A glutamate stood out among the mostly hydrophobic residues of this site on a DUF393 domain-containing protein from Pseudomonadota. Facing it was an 83-residue helical minibinder. All structures and outcomes here were computed, and none was confirmed by experiment.

Target: MASANTTSTPQKNCTVYFDGACPLCTKEIATYKTWQGAEQIEWVDASSCPEQELGVELDRSSALARMHVRDAEGNLIQGAAAFVELWAHLPAMAWLTPVLSNSFMIKILDVMYALFLRIRPLWRKA

Starting binder: MSDKEFLKMMRDIVEYLAKEYNEEYPKKIIELLGKAKSVKEYTKDFIEEAKKMSGKDAKNAMGFLFLFLWFYRKVKEFEKELN

Folding the sequences together gives this model.
Amino acid sequence: MASANTTSTPQKNCTVYFDGACPLCTKEIATYKTWQGAEQIEWVDASSCPEQELGVELDRSSALARMHVRDAEGNLIQGAAAFVELWAHLPAMAWLTPVLSNSFMIKILDVMYALFLRIRPLWRKA
Amino acid sequence: MSDKEFLKMMRDIVEYLAKEYNEEYPKKIIELLGKAKSVKEYTKDFIEEAKKMSGKDAKNAMGFLFLFLWFYRKVKEFEKELN
């Protein structure tokens, strides 16, 4: 009678969890959304999404503390490595991923990102 | 943040990480960050040094410069958000 539907859900390349309440973060994500490859990325605003949309091993406070990326296998990646994973799926930035295979370079990125995170709360205290 | 303050901050970061990882490569970067008076001057000096490199080293150098300028732009954008 009703035919069995073969459920084939197109798999996104990754899921990006970002802080939509952070203006600088939102502006950065908006730029990426205009680029080739962005349609294969699931963009989740962690500031306003239902808690279950965060998936396993991620809660709202963690997702707002720093950006997270979930790869196609379900692995959760955070911090500078999350940017590297995101950029690997955006052809405009993918050329950087071999550069960041250098452990010194990714640690520089880690420090740069940590500085952004420290500055962000200072902005909100005014 | 002035260009000189930004360059000093980046020099401090690279110096710290170079000590942690005992890397020879950062010595030239640290020198250039210390002597440049603006980001524009640093960029010019860095490109001149990168021209002396070949292959993978040249690609890595240009990738680092891109990340440096990307971060500089983000700092400037953040400053505009504070106004």

That glutamate, target E28, formed a hydrogen bond with binder W70 and a salt bridge with binder K74. Each mutant was built on and compared with the baseline, meaning the best design so far. Replacements are always in the binder.

## Mutant 1: L67F/F78D

On helix 4, L67 touched target W87, L96 and L100, while F78 lay against target L24, I119, R120 and W123. The pair was predicted to reduce affinity and was dropped. No reliable pose emerged. Crowding at 67 or a charge among hydrophobic groups at 78 could have been responsible.

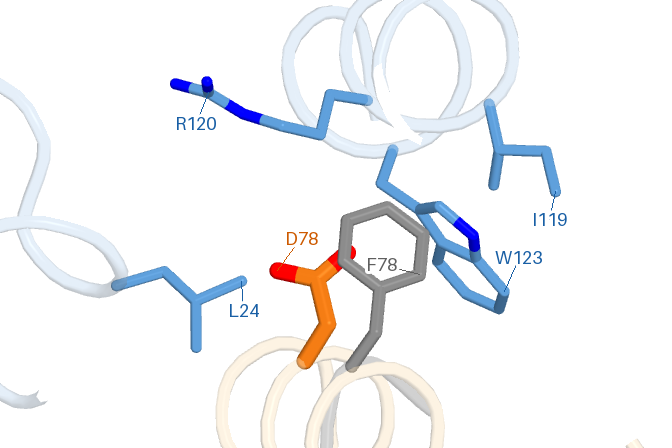
F78D near target L24, I119, R120 and W123, with the old side chain gray, the new one orange and target residues blue. Throughout, dashed lines are the polar contacts of just the one model drawn; some don't hold up in repeat predictions, and the text doesn't count them.

## Mutant 2: K59L

K59, on helix 4, only grazed target W95 and V99. The model suggested that K59L left affinity higher than before, and it became the baseline. Leucine settled against target P98 and V99, a nonpolar patch that probably suited it better than a charged lysine. Binder Y21 also gained target F104, while binder L67 lost target L96 and L100.

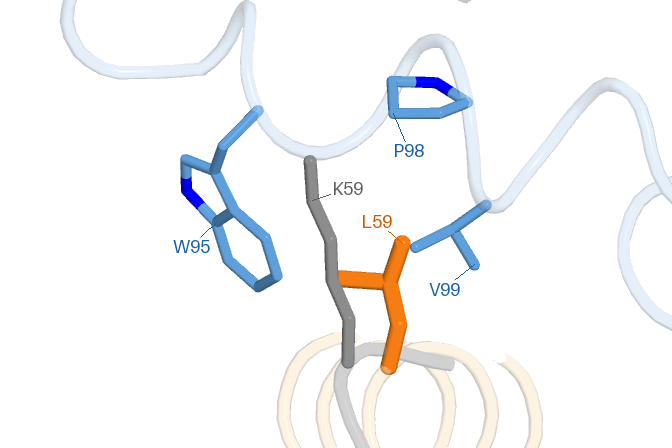
K59L beside target W95, P98 and V99.

## Mutant 3: M62L/F66R

On helix 4, M62 brushed target W95, and F66 covered target M93, W95 and L96. With these replacements the modelled complex weakened, so the baseline stood. L62 made no consistent contact, R66 kept only target W95, and binder W70 lost its hydrogen bond to target E28. Arginine may have covered this greasy patch poorly, though it was not tested alone.

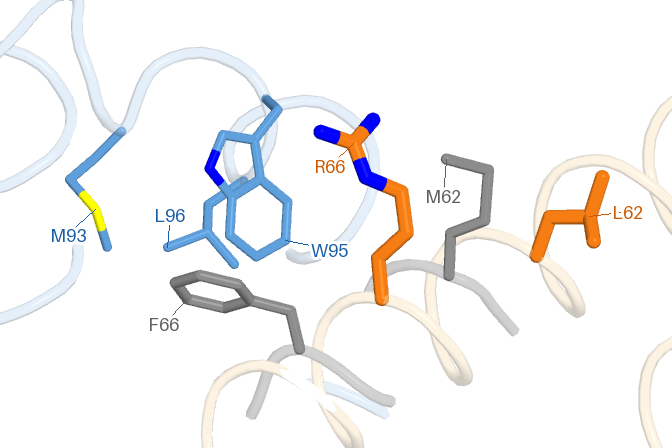
M62L/F66R with target M93, W95 and L96.

## Mutant 4: Y25E/F66I

Y25, on helix 2, rested on target F104, and F66 on target M93, W95 and L96. With both replaced, binding was expected to weaken sharply, and neither replacement was kept. The binder could not be placed reliably. Losing either aromatic ring might have removed useful packing.

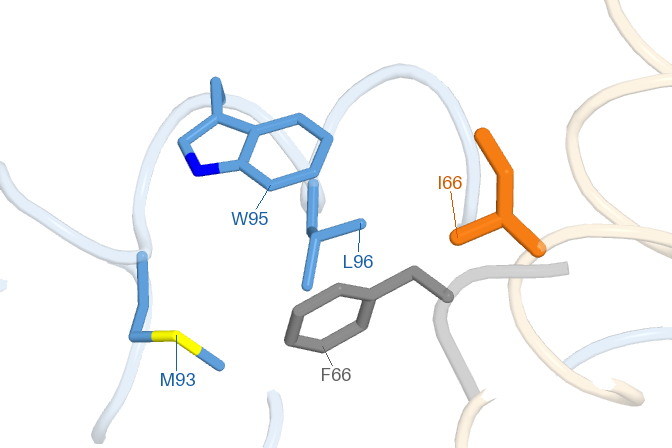
F66I with target M93, W95 and L96.

## Mutant 5: L17F/F66I

L17, on helix 1, sat among target F104, K107 and I108, while F66 met target M93, W95 and L96. This variant was computed to be strongly affinity-reducing and was discarded. Without a trustworthy pose, I could not separate possible crowding at 17 from loss of the ring at 66.

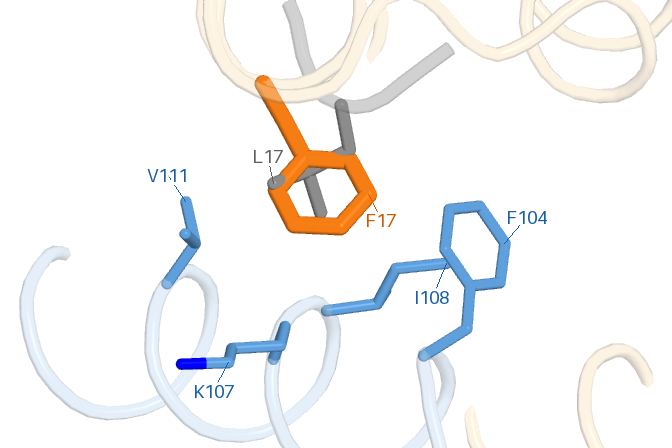
L17F among target F104, K107, I108 and V111.

## Mutant 6: L59I

L59 lay against target P98 and V99. The model put affinity lower with isoleucine, so leucine stayed. I59 merely skimmed target V99. Since the two residues are isomers, shape was the likely cause: isoleucine branches nearer the backbone and apparently reached the patch less well.

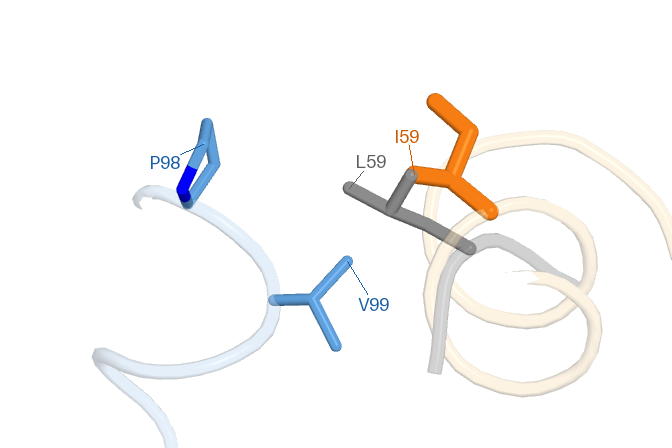
L59I beside target P98 and V99.

## Mutant 7: I13T/Y25H

I13, on helix 1, contacted target V111 and L115, and Y25 contacted target F104. Owing to this pair, the predicted complex weakened, and the baseline held. T13 retained only target V111, and H25 had no stable partner. Both were smaller and more polar, so either could have cost hydrophobic burial.

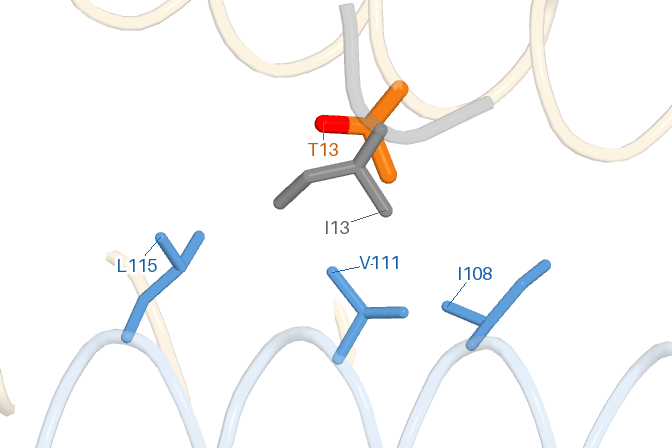
I13T near target I108, V111 and L115.

## Mutant 8: L82Q

L82, at the end of helix 4, had no lasting target contact in this baseline. With glutamine introduced, binding was expected to stay about the same, and leucine was retained. Q82 brushed target W123, and binder Y21 lost target F104. The position was probably exposed enough to accept a polar group.

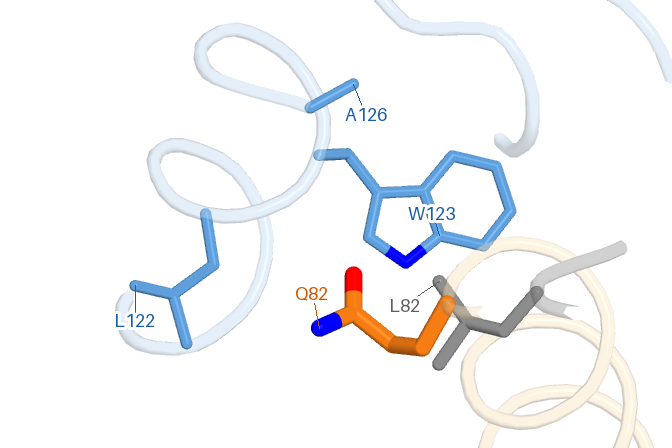
L82Q near target L122, W123 and A126.

## Mutant 9: I13V/L67F

I13 touched target V111 and L115, while L67 touched target W87 and M112. The combination caused a large predicted loss of affinity and was set aside. As in the earlier mutant containing L67F, no dependable pose resulted. That hinted at too little room for a ring, although neither mutant isolated it.

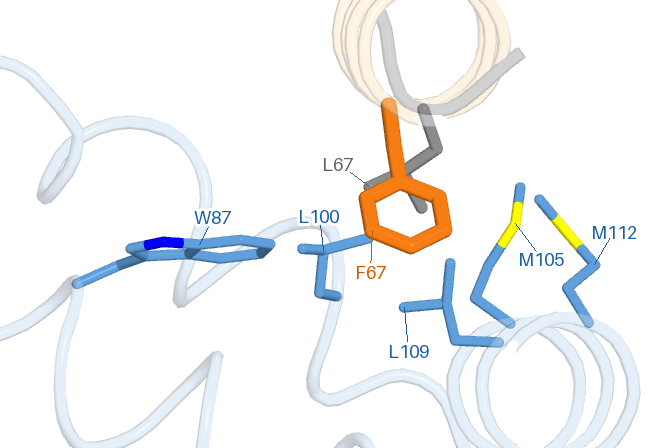
L67F among target W87, L100, M105, L109 and M112.

## Mutant 10: F66H/F68D

F66 covered target M93, W95 and L96, whereas nearby F68 hardly reached target M112. The model left affinity about where it was, and the baseline was unchanged. H66 held target W95 and L96, and D68 remained marginal. Histidine's flat ring plausibly stood in for phenylalanine's.

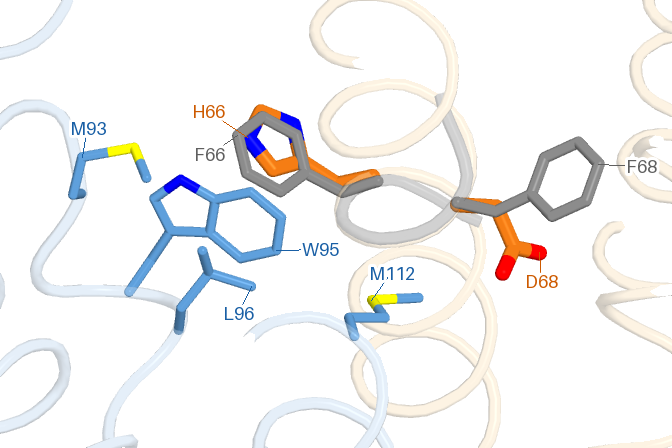
F66H/F68D with target M93, W95, L96 and M112.

## Mutant 11: V14F/F66V

V14, on helix 1, lightly touched target F104 and I108, and F66 lay on target M93, W95 and L96. The replacements greatly weakened the modelled complex and were dropped. No pose was firm enough to show why. Excess bulk at 14 and a short, branched residue at 66 were both suspects.

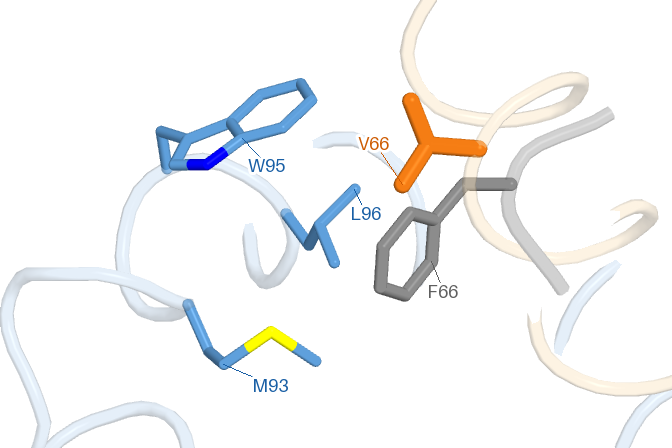
F66V with target M93, W95 and L96.

## Mutant 12: M10E

M10, on helix 1, leaned on target M112. With glutamate there, binding was predicted to weaken, so methionine stayed. E10 only grazed target I108 and M112, although binder L67 gained target L100. A carboxylate is costly to strip of water, and these nonpolar neighbours probably offered little in return.

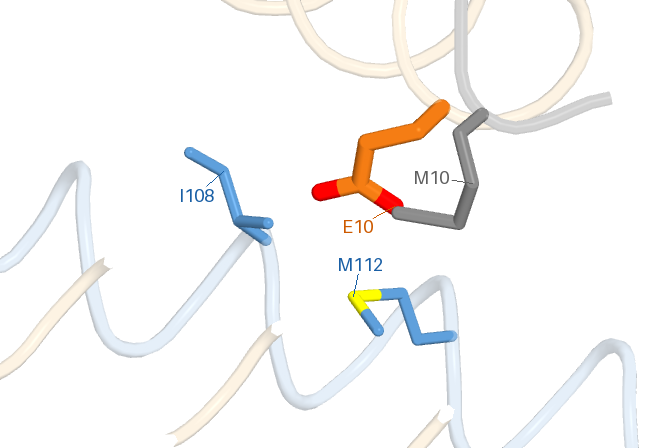
M10E beside target I108 and M112.

## Mutant 13: Y21L/F78M

Y21, on helix 1, touched target F104, and F78 touched target I119 and W123. The variant was predicted to enhance affinity and became the baseline. L21 met target F104 and K107, M78 added target L24 and F116, and binder E77 reached target L24. Flexible methionine may have fitted better than a rigid ring, but the credit could not be divided.

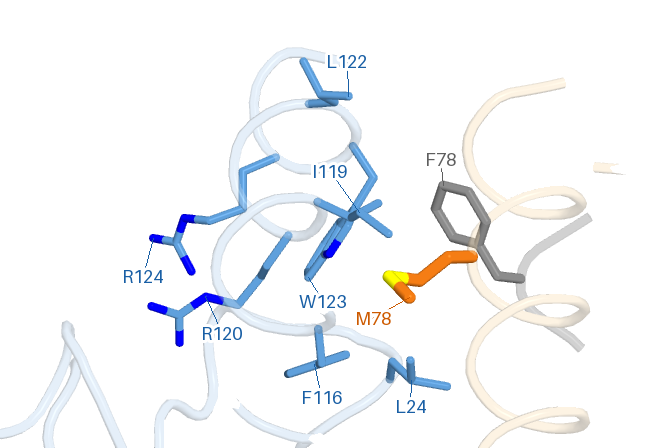
F78M with target residues including L24, F116, I119 and W123.

## Mutant 14: P26K/A61L

P26, on helix 2, rested against target F104, while A61, on helix 4, had no regular target partner. The model suggested essentially unchanged affinity, and neither replacement was adopted. K26 still met target F104, and L61 stayed unengaged. Binder Y25 gained a hydrogen bond to target N102 as binder L21 lost target F104, perhaps an even trade.

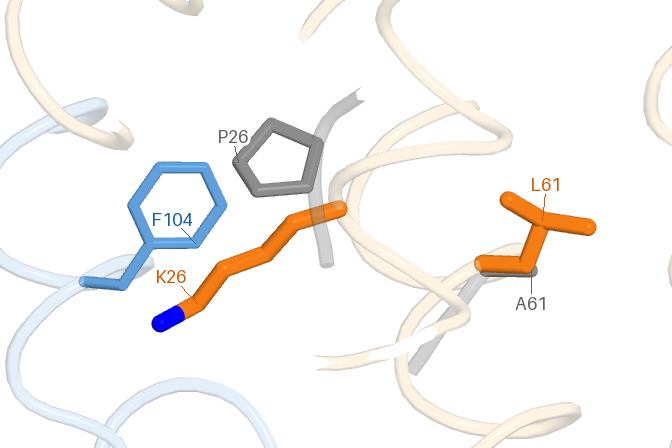
P26K/A61L with target F104.

## Mutant 15: V14A/L21D

V14 and L21 both contacted target F104, and L21 also met target K107. Owing to these replacements, the computed complex weakened greatly, and the baseline stood. A14 scarcely reached target F104, while D21 formed a salt bridge with target K107. The new charge pair apparently could not make up for lost packing.

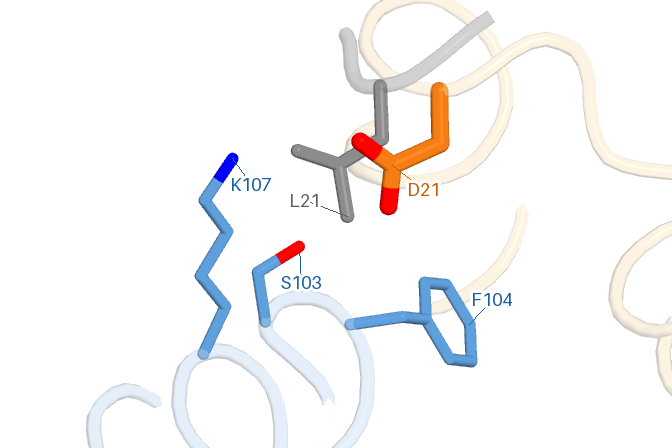
L21D near target S103, F104 and K107.

## Mutant 16: L82G

In this baseline, L82 lay against target W123. With glycine introduced, predicted binding stayed about the same, and the change was not kept. G82 made only faint contact with that tryptophan. Like the glutamine result, this suggested that the side chain contributed little.

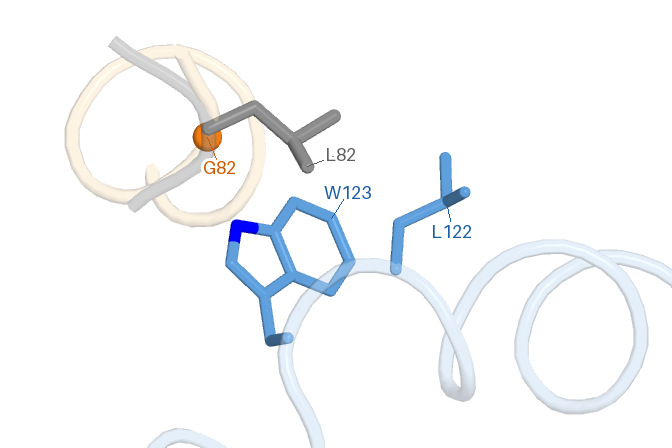
L82G beside target L122 and W123.

## Mutant 17: L21S/P26Q

L21 touched target F104 and K107, and P26 touched target F104. The pair was computed to enhance affinity and was carried forward. S21 only brushed target F104, but Q26 packed against it and binder A18 joined in. The helices may have settled differently around the ring, though the contacts did not clearly explain the gain.

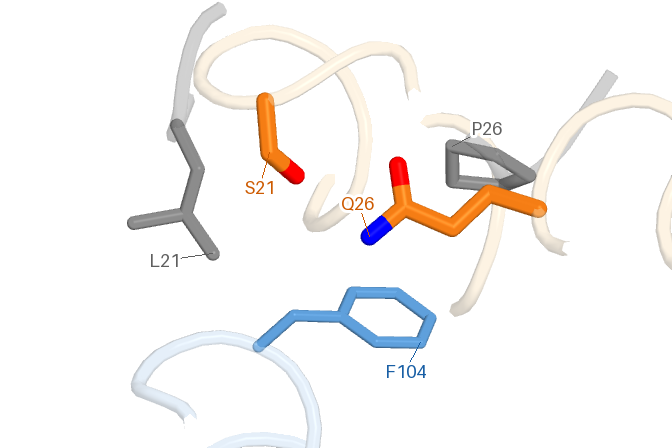
L21S/P26Q around target F104, with the old binder laid onto the new pose.

## Mutant 18: M62I/E77D

On helix 4, M62 grazed target W95, while E77 touched target L24 and formed a salt bridge with target K27. The model suggested lower affinity, so the baseline remained. D77 kept target L24 but lost the bridge, and I62 skimmed target W95 and L96. Aspartate may have been too short, but other contacts shifted too, with binder L59 losing target W95 and P98.

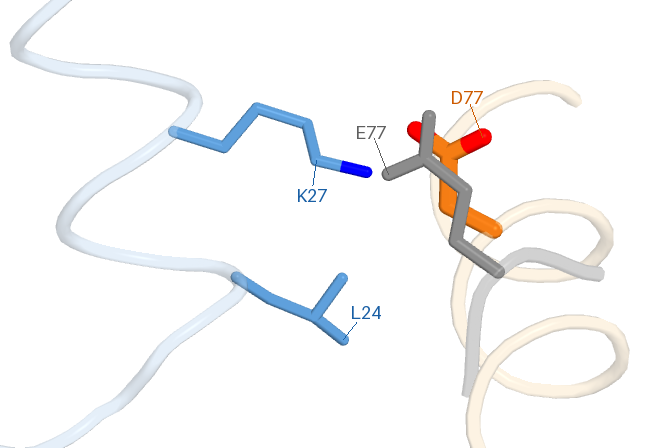
E77D beside target L24 and K27.

## What the predictions favored

The best design was mutant 17, which carried Y21S/P26Q/K59L/F78M and was predicted to bind far better than the start.

Final binder: MSDKEFLKMMRDIVEYLAKESNEEYQKKIIELLGKAKSVKEYTKDFIEEAKKMSGKDALNAMGFLFLFLWFYRKVKEMEKELN

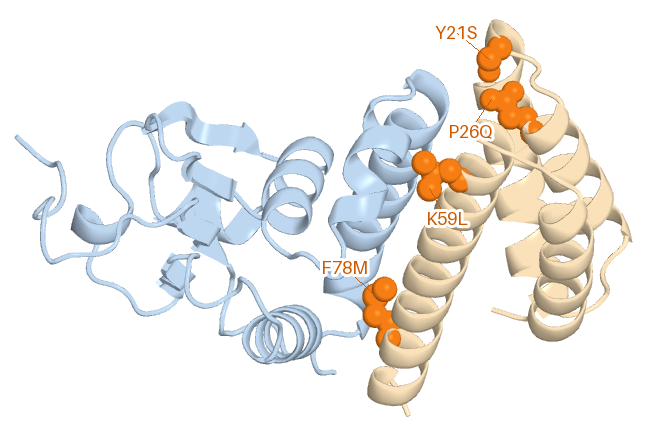
The final complex, with the target pale blue, the binder pale orange and side chains that differ from the start as orange spheres.

The predictions favored a broad hydrophobic face with a few polar contacts. Binder V14, L17, A18, Y25 and Q26 surrounded target F104, while nonpolar M10 and I13 covered target M112 and V111. On helix 4, the better designs had leucine at 59, a flat ring at 66, leucine at 67 and methionine at 78. Of those four preferences, only the first was tested alone.

Binder W70 and K74 paired with target E28, and binder E77 with target K27. Binder F64, W70, F71 and K74 were never varied, so their importance rested on modelled contacts alone. Positions 26, 68 and 82 appeared tolerant, and 21 accepted a small polar residue.

The predictions argued against a carboxylate at 10 and isoleucine at 59. With less certainty, because the replacements came in pairs, they also disfavored aspartate at 21, 77 or 78, phenylalanine at 14, 17 or 67, smaller residues at 13, 14 or 25, and losing the ring at 66.